# Matching a minibinder to ferrous iron transport protein A

The site on bacterial ferrous iron transport protein A posed a problem of mixed chemistry. Aliphatic side chains lay among acidic and basic ones, across helices, strands and loops. Covering such a surface means displacing water from nonpolar groups without leaving charges or backbone amides buried and unpaired.

Target sequence: MSDQCHLACSLLELSPGQEGVVDTLEVEPEDNGRLLRLGLTPGRRITLMRKGHGCIISTAGARIAIDERLAAKIYIVREEEIRQ

Starting 78-residue minibinder: SKSNSSEAAEERMRRLLEEFLEEMSPEEQEAARRVYQQIMELIKNGKLPPEKAAKLLAEAFELILEDPDADFEFEVIA

Computed backbone of the complex, before any changes:
Amino acid sequence: MSDQCHLACSLLELSPGQEGVVDTLEVEPEDNGRLLRLGLTPGRRITLMRKGHGCIISTAGARIAIDERLAAKIYIVREEEIRQ
Amino acid sequence: SKSNSSEAAEERMRRLLEEFLEEMSPEEQEAARRVYQQIMELIKNGKLPPEKAAKLLAEAFELILEDPDADFEFEVIA
Repeated sequence: MSDQCHLACSLLELSPGQEGVVDTLEVEPEDNGRLLRLGLTPGRRITLMRKGHGCIISTAGARIAIDERLAAKIYIVREEEIRQ
Repeated sequence: SKSNSSEAAEERMRRLLEEFLEEMSPEEQEAARRVYQQIMELIKNGKLPPEKAAKLLAEAFELILEDPDADFEFEVIA
């Protein structure tokens, strides 16, 4: 067990322009299915495009606007932290 | 006159759409209308408060204009 190896942050903690990989989705099953259908699954690479009262991300040539409630429960490992 | 709640926010968002459409290509306009429709449905279903919806809509429209590849899929989830 490594020290501080929990490097995931919520989507709301990224800054615009940052990239990362989806780590976990701490959402209800209904929301998980909807996010899955949009391609937001663990291992998916995303880029944060905009952040305000929600997030707009880019992934696989699509853009997804995600409200604040859901964005807070989507966890990302930043690209620079993935190399560890 | 109208209430200052849901109807006022919807009118503001409609005006926002109309203003942005004037600056958009046909492909950008299609993306903007699709986002608008999705946000309106989220409001009707109680999934997104109107004031938060208006801010998210404005951010989405600005991104559509900034990215010349605005024809890509643009989805809204709440």

Every structure and effect described here came from computational prediction, not measurement. The starting binder met the target mainly through its third helix and a C-terminal strand, which paired with the backbone of target Arg63, Ala65 and Asp67. Each candidate carried two binder substitutions and was compared with the incumbent, the best design up to that point.

## 1. E62Q and E75G

It seemed that E62Q and E75G, placed in the starting design, were unfavorable to predicted binding. In binder helix 3, Gln62 made a hydrogen bond to target Arg50 where glutamate had made a salt bridge. In the binder strand, Gly75 kept the backbone pairing but no longer covered target Leu38. Either loss could have contributed, and glycine also tends to loosen strands.

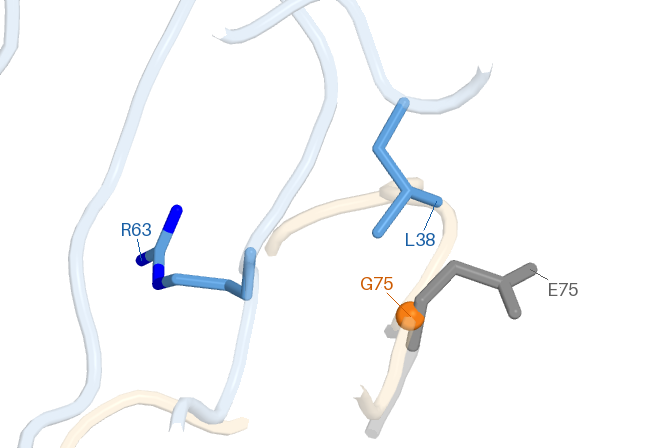
E75G near target Leu38 and Arg63, with the old side chain gray, the new one orange and target residues blue. Here and below, any dashes link polar atoms that lie close in one sampled model; the description keeps to bonds found in a majority of the models.

## 2. A60S and A78Q

For A60S with A78Q, predicted affinity declined sharply, and no reliable complex emerged. Binder Ala60, in helix 3, had only grazed target Ile56. The terminal Ala78 had rested against target Asp67 and hydrogen-bonded through its backbone to target Arg34. Both replacements were larger and more polar, but their effects could not be separated.

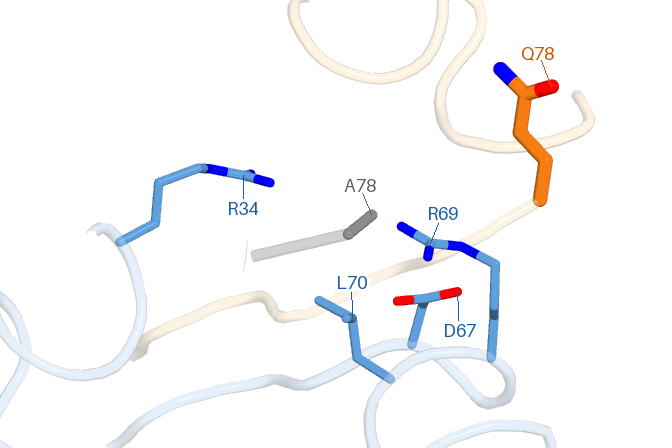
A78Q overlaid on the earlier pose, near target Arg34, Asp67, Arg69 and Leu70.

## 3. D69L and V76T

Modeling suggested that, upon D69L and V76T, the binder lost much of its affinity, along with any well-defined placement. Binder Asp69, in a loop, had made no lasting target contact, whereas Val76 had lain against target Ala65. Threonine has valine's shape but swaps a methyl for a hydroxyl, which may have been costly to bury there.

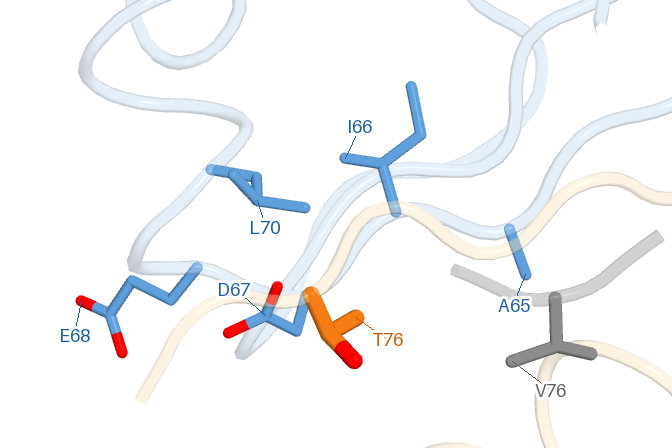
V76T overlaid on the earlier pose, near target Ala65, Ile66 and Asp67.

## 4. L48F and E73S

L48F with E73S probably impaired binding severely, since the model could no longer place the binder with confidence. Both were binder loop positions. Leu48 had brushed target Asp67, and Glu73 had bonded to target Arg63 through backbone atoms, which serine also possesses. The larger phenylalanine may have been hard to accommodate, but the old contacts did not settle the cause.

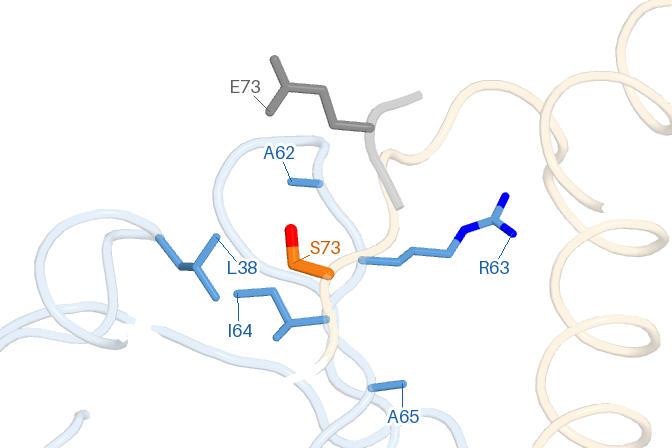
E73S overlaid on the earlier pose, near target Ala62, Arg63 and Ile64.

## 5. D69Q and E75K

D69Q and E75K seemed inconsequential for predicted binding, and the incumbent stood. Binder Gln69 stayed clear of the target. Binder Lys75, despite the reversed charge, still covered target Leu38 and preserved the strand pairing. Glutamate and lysine both have a stem of methylene groups, which glycine lacks, so that stem probably mattered more than the charge.

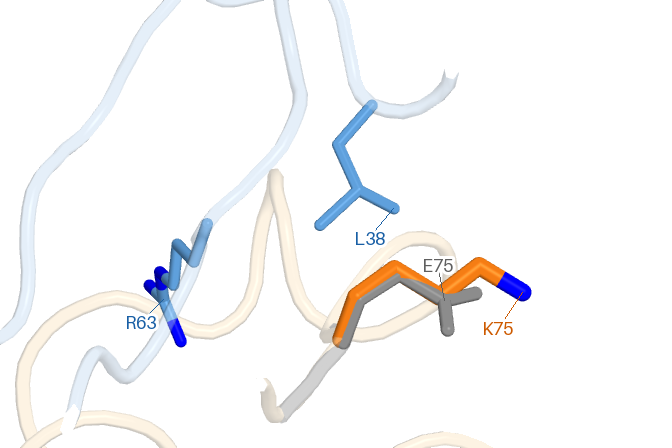
E75K near target Leu38 and Arg63.

## 6. E59S and I77L

With E59S and I77L, predicted affinity fell below the incumbent's. In binder helix 3, Ser59 touched target Arg50 but could not replace the salt bridge. Binder Ile77 had nestled among target Arg34, Leu35, Leu38, Ile66 and Leu70. Its isomer leucine reached only Leu70 and lost the backbone bonds to target Ala65 and Asp67. Isoleucine's branching close to the backbone may have suited both the strand and this pocket, although the lost salt bridge offered another explanation.

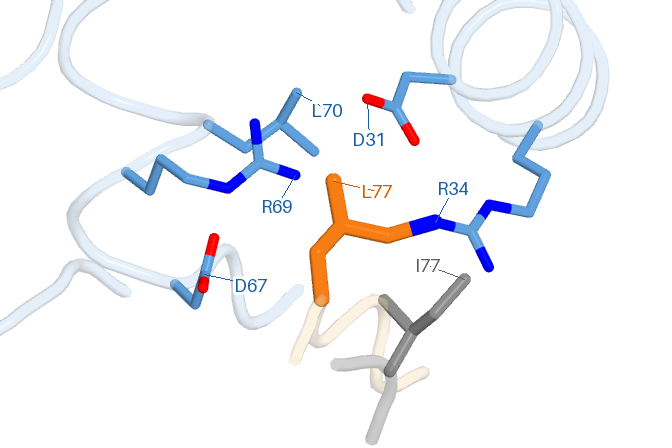
I77L near target Arg34, Asp67 and Leu70, with the old binder overlaid on the new pose.

## 7. L63W and F74V

Upon L63W and F74V, the modeled binder lost a great deal of affinity. In binder helix 3, Trp63 still met target Met49, Arg50 and Ile56 but gave up Arg63. In the binder strand, Val74 lost phenylalanine's contact with target Ile56 and scarcely reached Arg63. Extra bulk on the helix apparently did not make up for a shorter side chain on the strand.

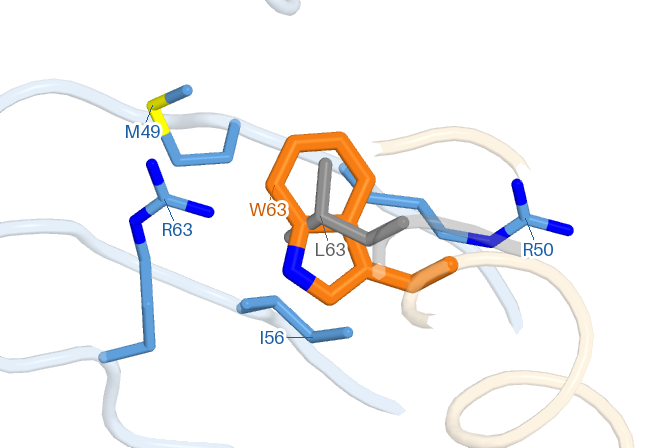
L63W near target Met49, Arg50, Ile56 and Arg63.

## 8. K52T and A78N

K52T with A78N probably weakened binding greatly, as no dependable complex was predicted. Threonine could not reproduce the salt bridge from binder Lys52, in helix 3, to target Glu68. Asparagine again enlarged the binder's last residue beside target Asp67. The resemblance to candidate 2 cast suspicion on position 78 without isolating it.

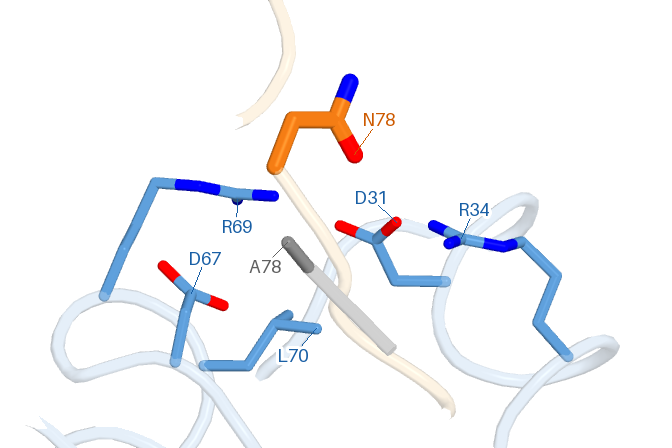
A78N overlaid on the earlier pose, near target Arg34, Asp67, Arg69 and Leu70.

## 9. I64Q and I77E

It seemed that I64Q and I77E were highly unfavorable to predicted binding, leaving the binder's position unresolved. Binder Ile64, in helix 3, had been marginal to the interface, just touching target Arg63. Ile77, however, had occupied the pocket lined by target Leu35, Leu38, Ile66 and Leu70. Stripping water from a carboxylate to bury it there would be expensive, making Glu77 the likelier cause.

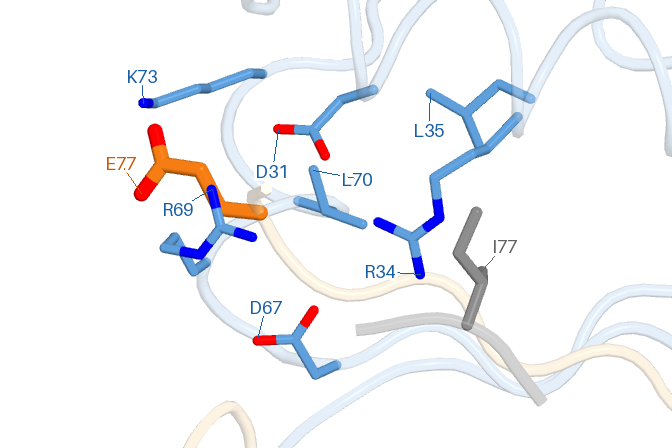
I77E overlaid on the earlier pose, near target Arg34, Leu35 and Leu70.

## 10. K55N and E59L

For K55N with E59L, predicted affinity improved, and this candidate became the incumbent. Both lay in binder helix 3. Asn55 stayed against target His53 but lost lysine's hydrogen bond. Leu59 exchanged the salt bridge to target Arg50 for packing against target Lys51, Gly52 and Ile56, while binder Leu56 gained contact with target Ile66. Burying nonpolar surface plausibly outweighed the lost polar bonds, though neither substitution was tried alone.

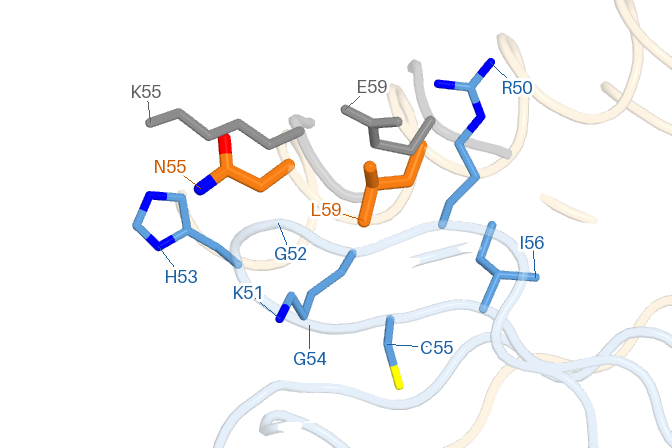
E59L and K55N near target Arg50, Lys51, Gly52, His53 and Ile56.

## 11. E62S and A78S

Modeling suggested that E62S and A78S cost the new incumbent much of its affinity, and it gave no trustworthy arrangement of the two chains. Binder Glu62 now had only a glancing contact with target Arg50, and binder Ala78 lay against target Asp67. These modest contacts did not explain so large an effect.

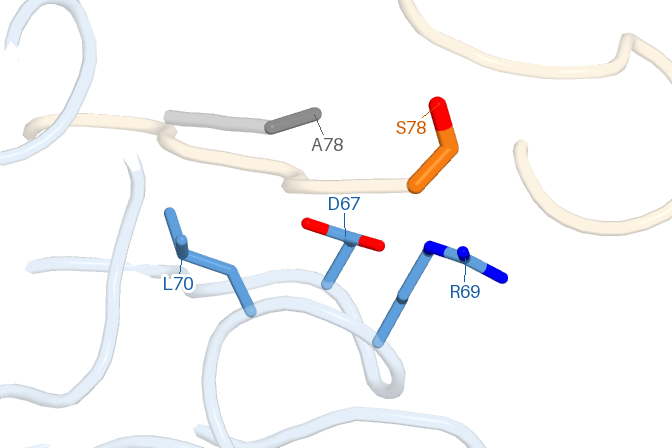
A78S overlaid on the earlier pose, near target Asp67, Arg69 and Leu70.

## 12. L56A and E66P

L56A with E66P probably damaged binding severely, for the prediction settled on no convincing complex. Binder Leu56 had packed against target Gly54, Ile66 and Asp67, a span too wide for alanine. Proline removed the charge that paired binder Glu66 with target Arg50 and may have distorted the end of helix 3. Either change could have sufficed.

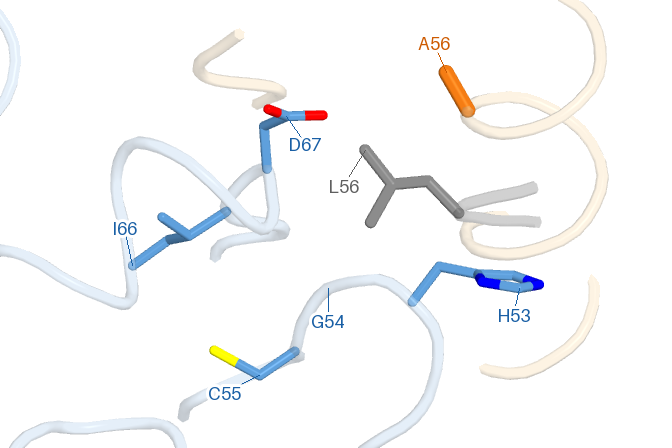
L56A near target Gly54, Ile66 and Asp67.

## 13. K52T and E73Q

K52T and E73Q appeared to leave predicted binding about the same, and neither was kept. Binder Lys52 had only skimmed target Glu68 in this incumbent, so little was lost when threonine made no lasting contact. Binder Gln73 preserved the backbone bond to target Arg63. Tolerance of K52T here pointed further toward A78N in candidate 8, although the background differed.

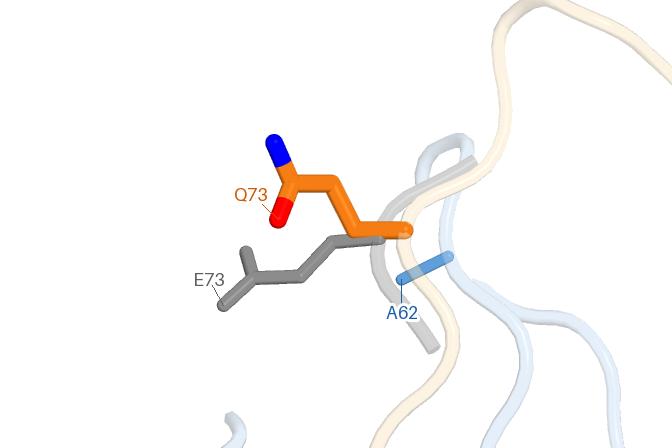
E73Q near target Ala62.

## 14. L48I and F74A

With L48I and F74A, predicted affinity dropped far below the incumbent's. Binder Ile48 largely withdrew from target Asp67. Binder Ala74, like valine before it, lost target Ile56 and hardly touched Arg63. The repeated pattern suggested that position 74 needed enough length to lie against the target strands, though L48I may have shared the cost.

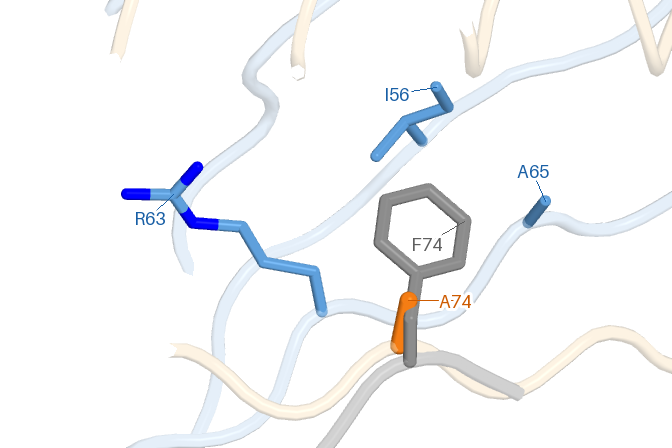
F74A near target Ile56, Arg63 and Ala65.

## 15. K47R and E73N

Modeling suggested that, upon K47R and E73N, the binder gained affinity, and both loop substitutions were carried forward. Binder Lys47 had paired with target Glu30. Arginine's broad guanidinium group engaged both Glu30 and Asp31, and the side chain packed against target Arg34, despite the like charges of that residue and target Arg69 nearby. Binder Asn73 kept its backbone bond and added contact with target Ala62. Either set of additions could have supplied the gain.

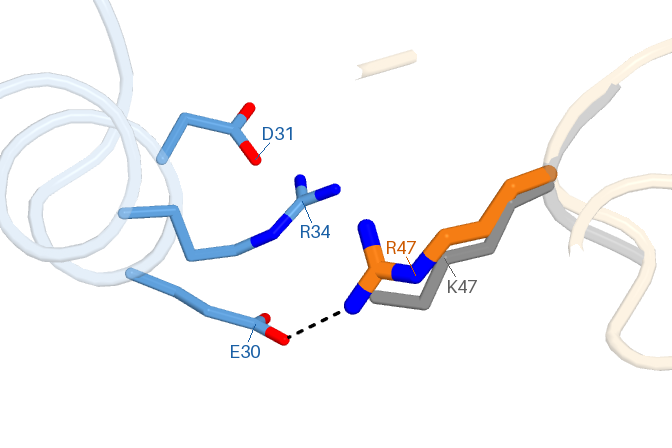
K47R near target Glu30, Asp31 and Arg34.

## 16. N55L and L56E

N55L with L56E probably impaired binding greatly in the model. Binder Leu55 added target Gly52 to its contact with His53. Binder Glu56, however, abandoned leucine's packing on target Ala65, Ile66 and Asp67 and hydrogen-bonded to the backbone of target His53 and Gly54. Binder Leu59 also lost target Lys51 and Ile56. The new polar bonds apparently could not repay the lost nonpolar contact.

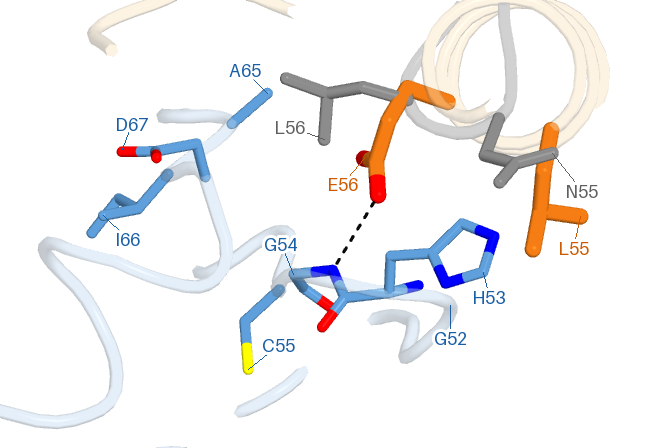
L56E and N55L near target Gly52, His53, Gly54, Ala65, Ile66 and Asp67.

## 17. A53G and A78S

It seemed that A53G and A78S, placed in the incumbent, were strongly unfavorable to predicted binding. Binder position 53 had no lasting target contact before or after, but glycine may have destabilized helix 3. Binder Ser78 stayed against target Asp67 while losing the backbone hydrogen bond to target Arg34.

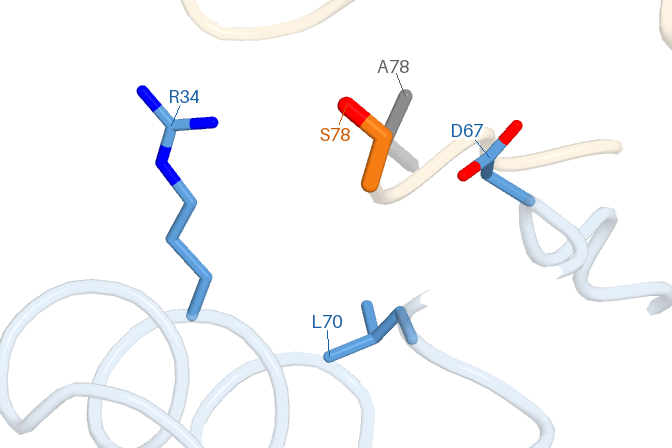
A78S near target Arg34, Asp67 and Leu70.

## 18. E66D and A78S

For E66D with A78S, predicted affinity declined, though less steeply. The shorter binder Asp66 still formed a salt bridge with target Arg50, and Ser78 this time retained its contacts with both target Arg34 and Asp67. The contacts therefore did not explain the decline, but it fitted the poor showing of every candidate that replaced Ala78.

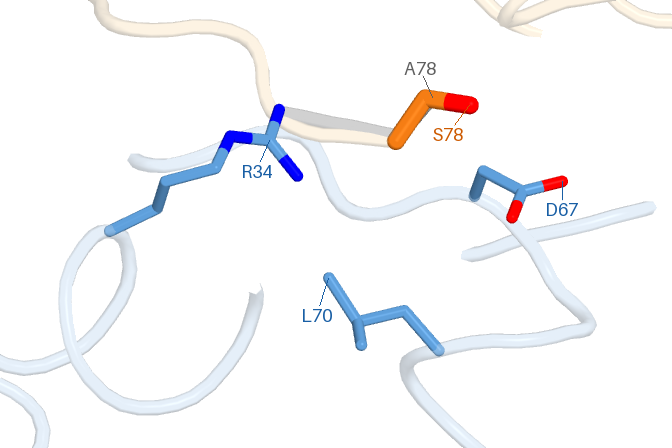
A78S near target Arg34, Asp67 and Leu70.

## 19. L63V and F74L

Upon L63V and F74L, the modeled binder retained its affinity, and the incumbent stayed. Binder Val63 still covered target Met49, Arg50 and Ile56. Binder Leu74 lost target Ile56 but, unlike valine or alanine, remained packed against Arg63. Reaching that arginine thus seemed more important than having an aromatic ring.

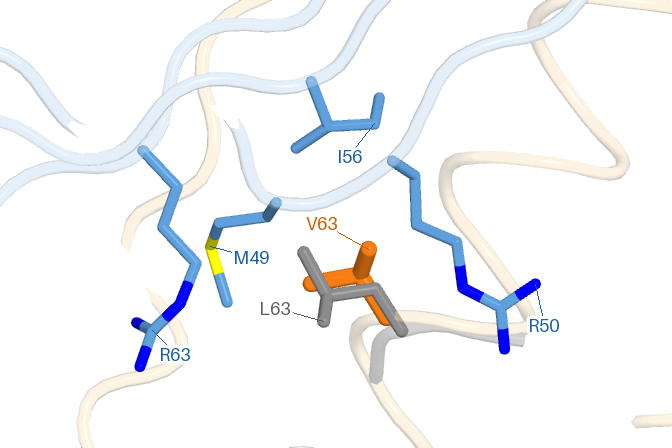
L63V near target Met49, Arg50, Ile56 and Arg63.

## The resulting design

The best design was candidate 15, which combined K47R, K55N, E59L and E73N. Its interface was modeled with confidence, and its predicted binding was far better than the starting design's.

Final sequence: SKSNSSEAAEERMRRLLEEFLEEMSPEEQEAARRVYQQIMELIKNGRLPPEKAANLLALAFELILEDPDADFNFEVIA

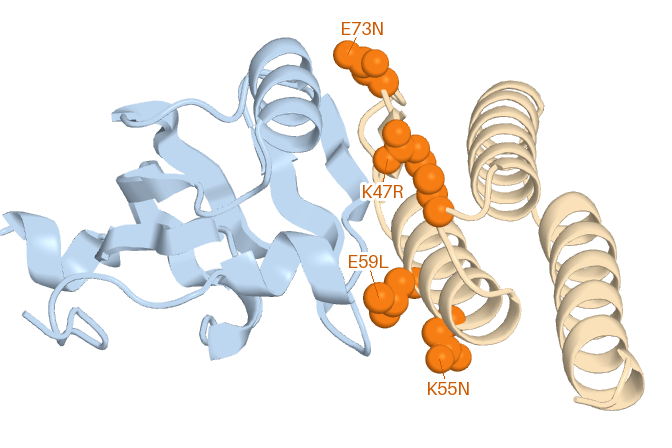
The final complex, with the target pale blue, the binder pale orange and side chains that differ from the start as orange spheres.

## What the predictions favored at this site

The predictions favored a binder strand paired with the backbone of target Arg63, Ala65 and Asp67. Along it, the preferred side chains were phenylalanine or leucine at 74 to reach target Arg63, a long one of either charge at 75 over target Leu38, valine at 76, isoleucine at 77 in the nonpolar pocket, and alanine at the terminus.

On binder helix 3, they favored leucines at 56 and 59 and leucine or valine at 63, covering the region around target Ile56 and Ile66, with Asn55 beside target His53. Around this core, binder Arg47 faced target Glu30 and Asp31, binder Glu66 paired with target Arg50, and binder Asp67 paired with target Arg63. Binder Leu48 and Asn73 added packing from the loops.

Because substitutions came in pairs, individual preferences remained inferences. The predictions nevertheless argued against charge at binder positions 56 and 77, short side chains at 56 and 74, polar replacements at 76 and 78, and glycine or proline within the contacting helix and strand.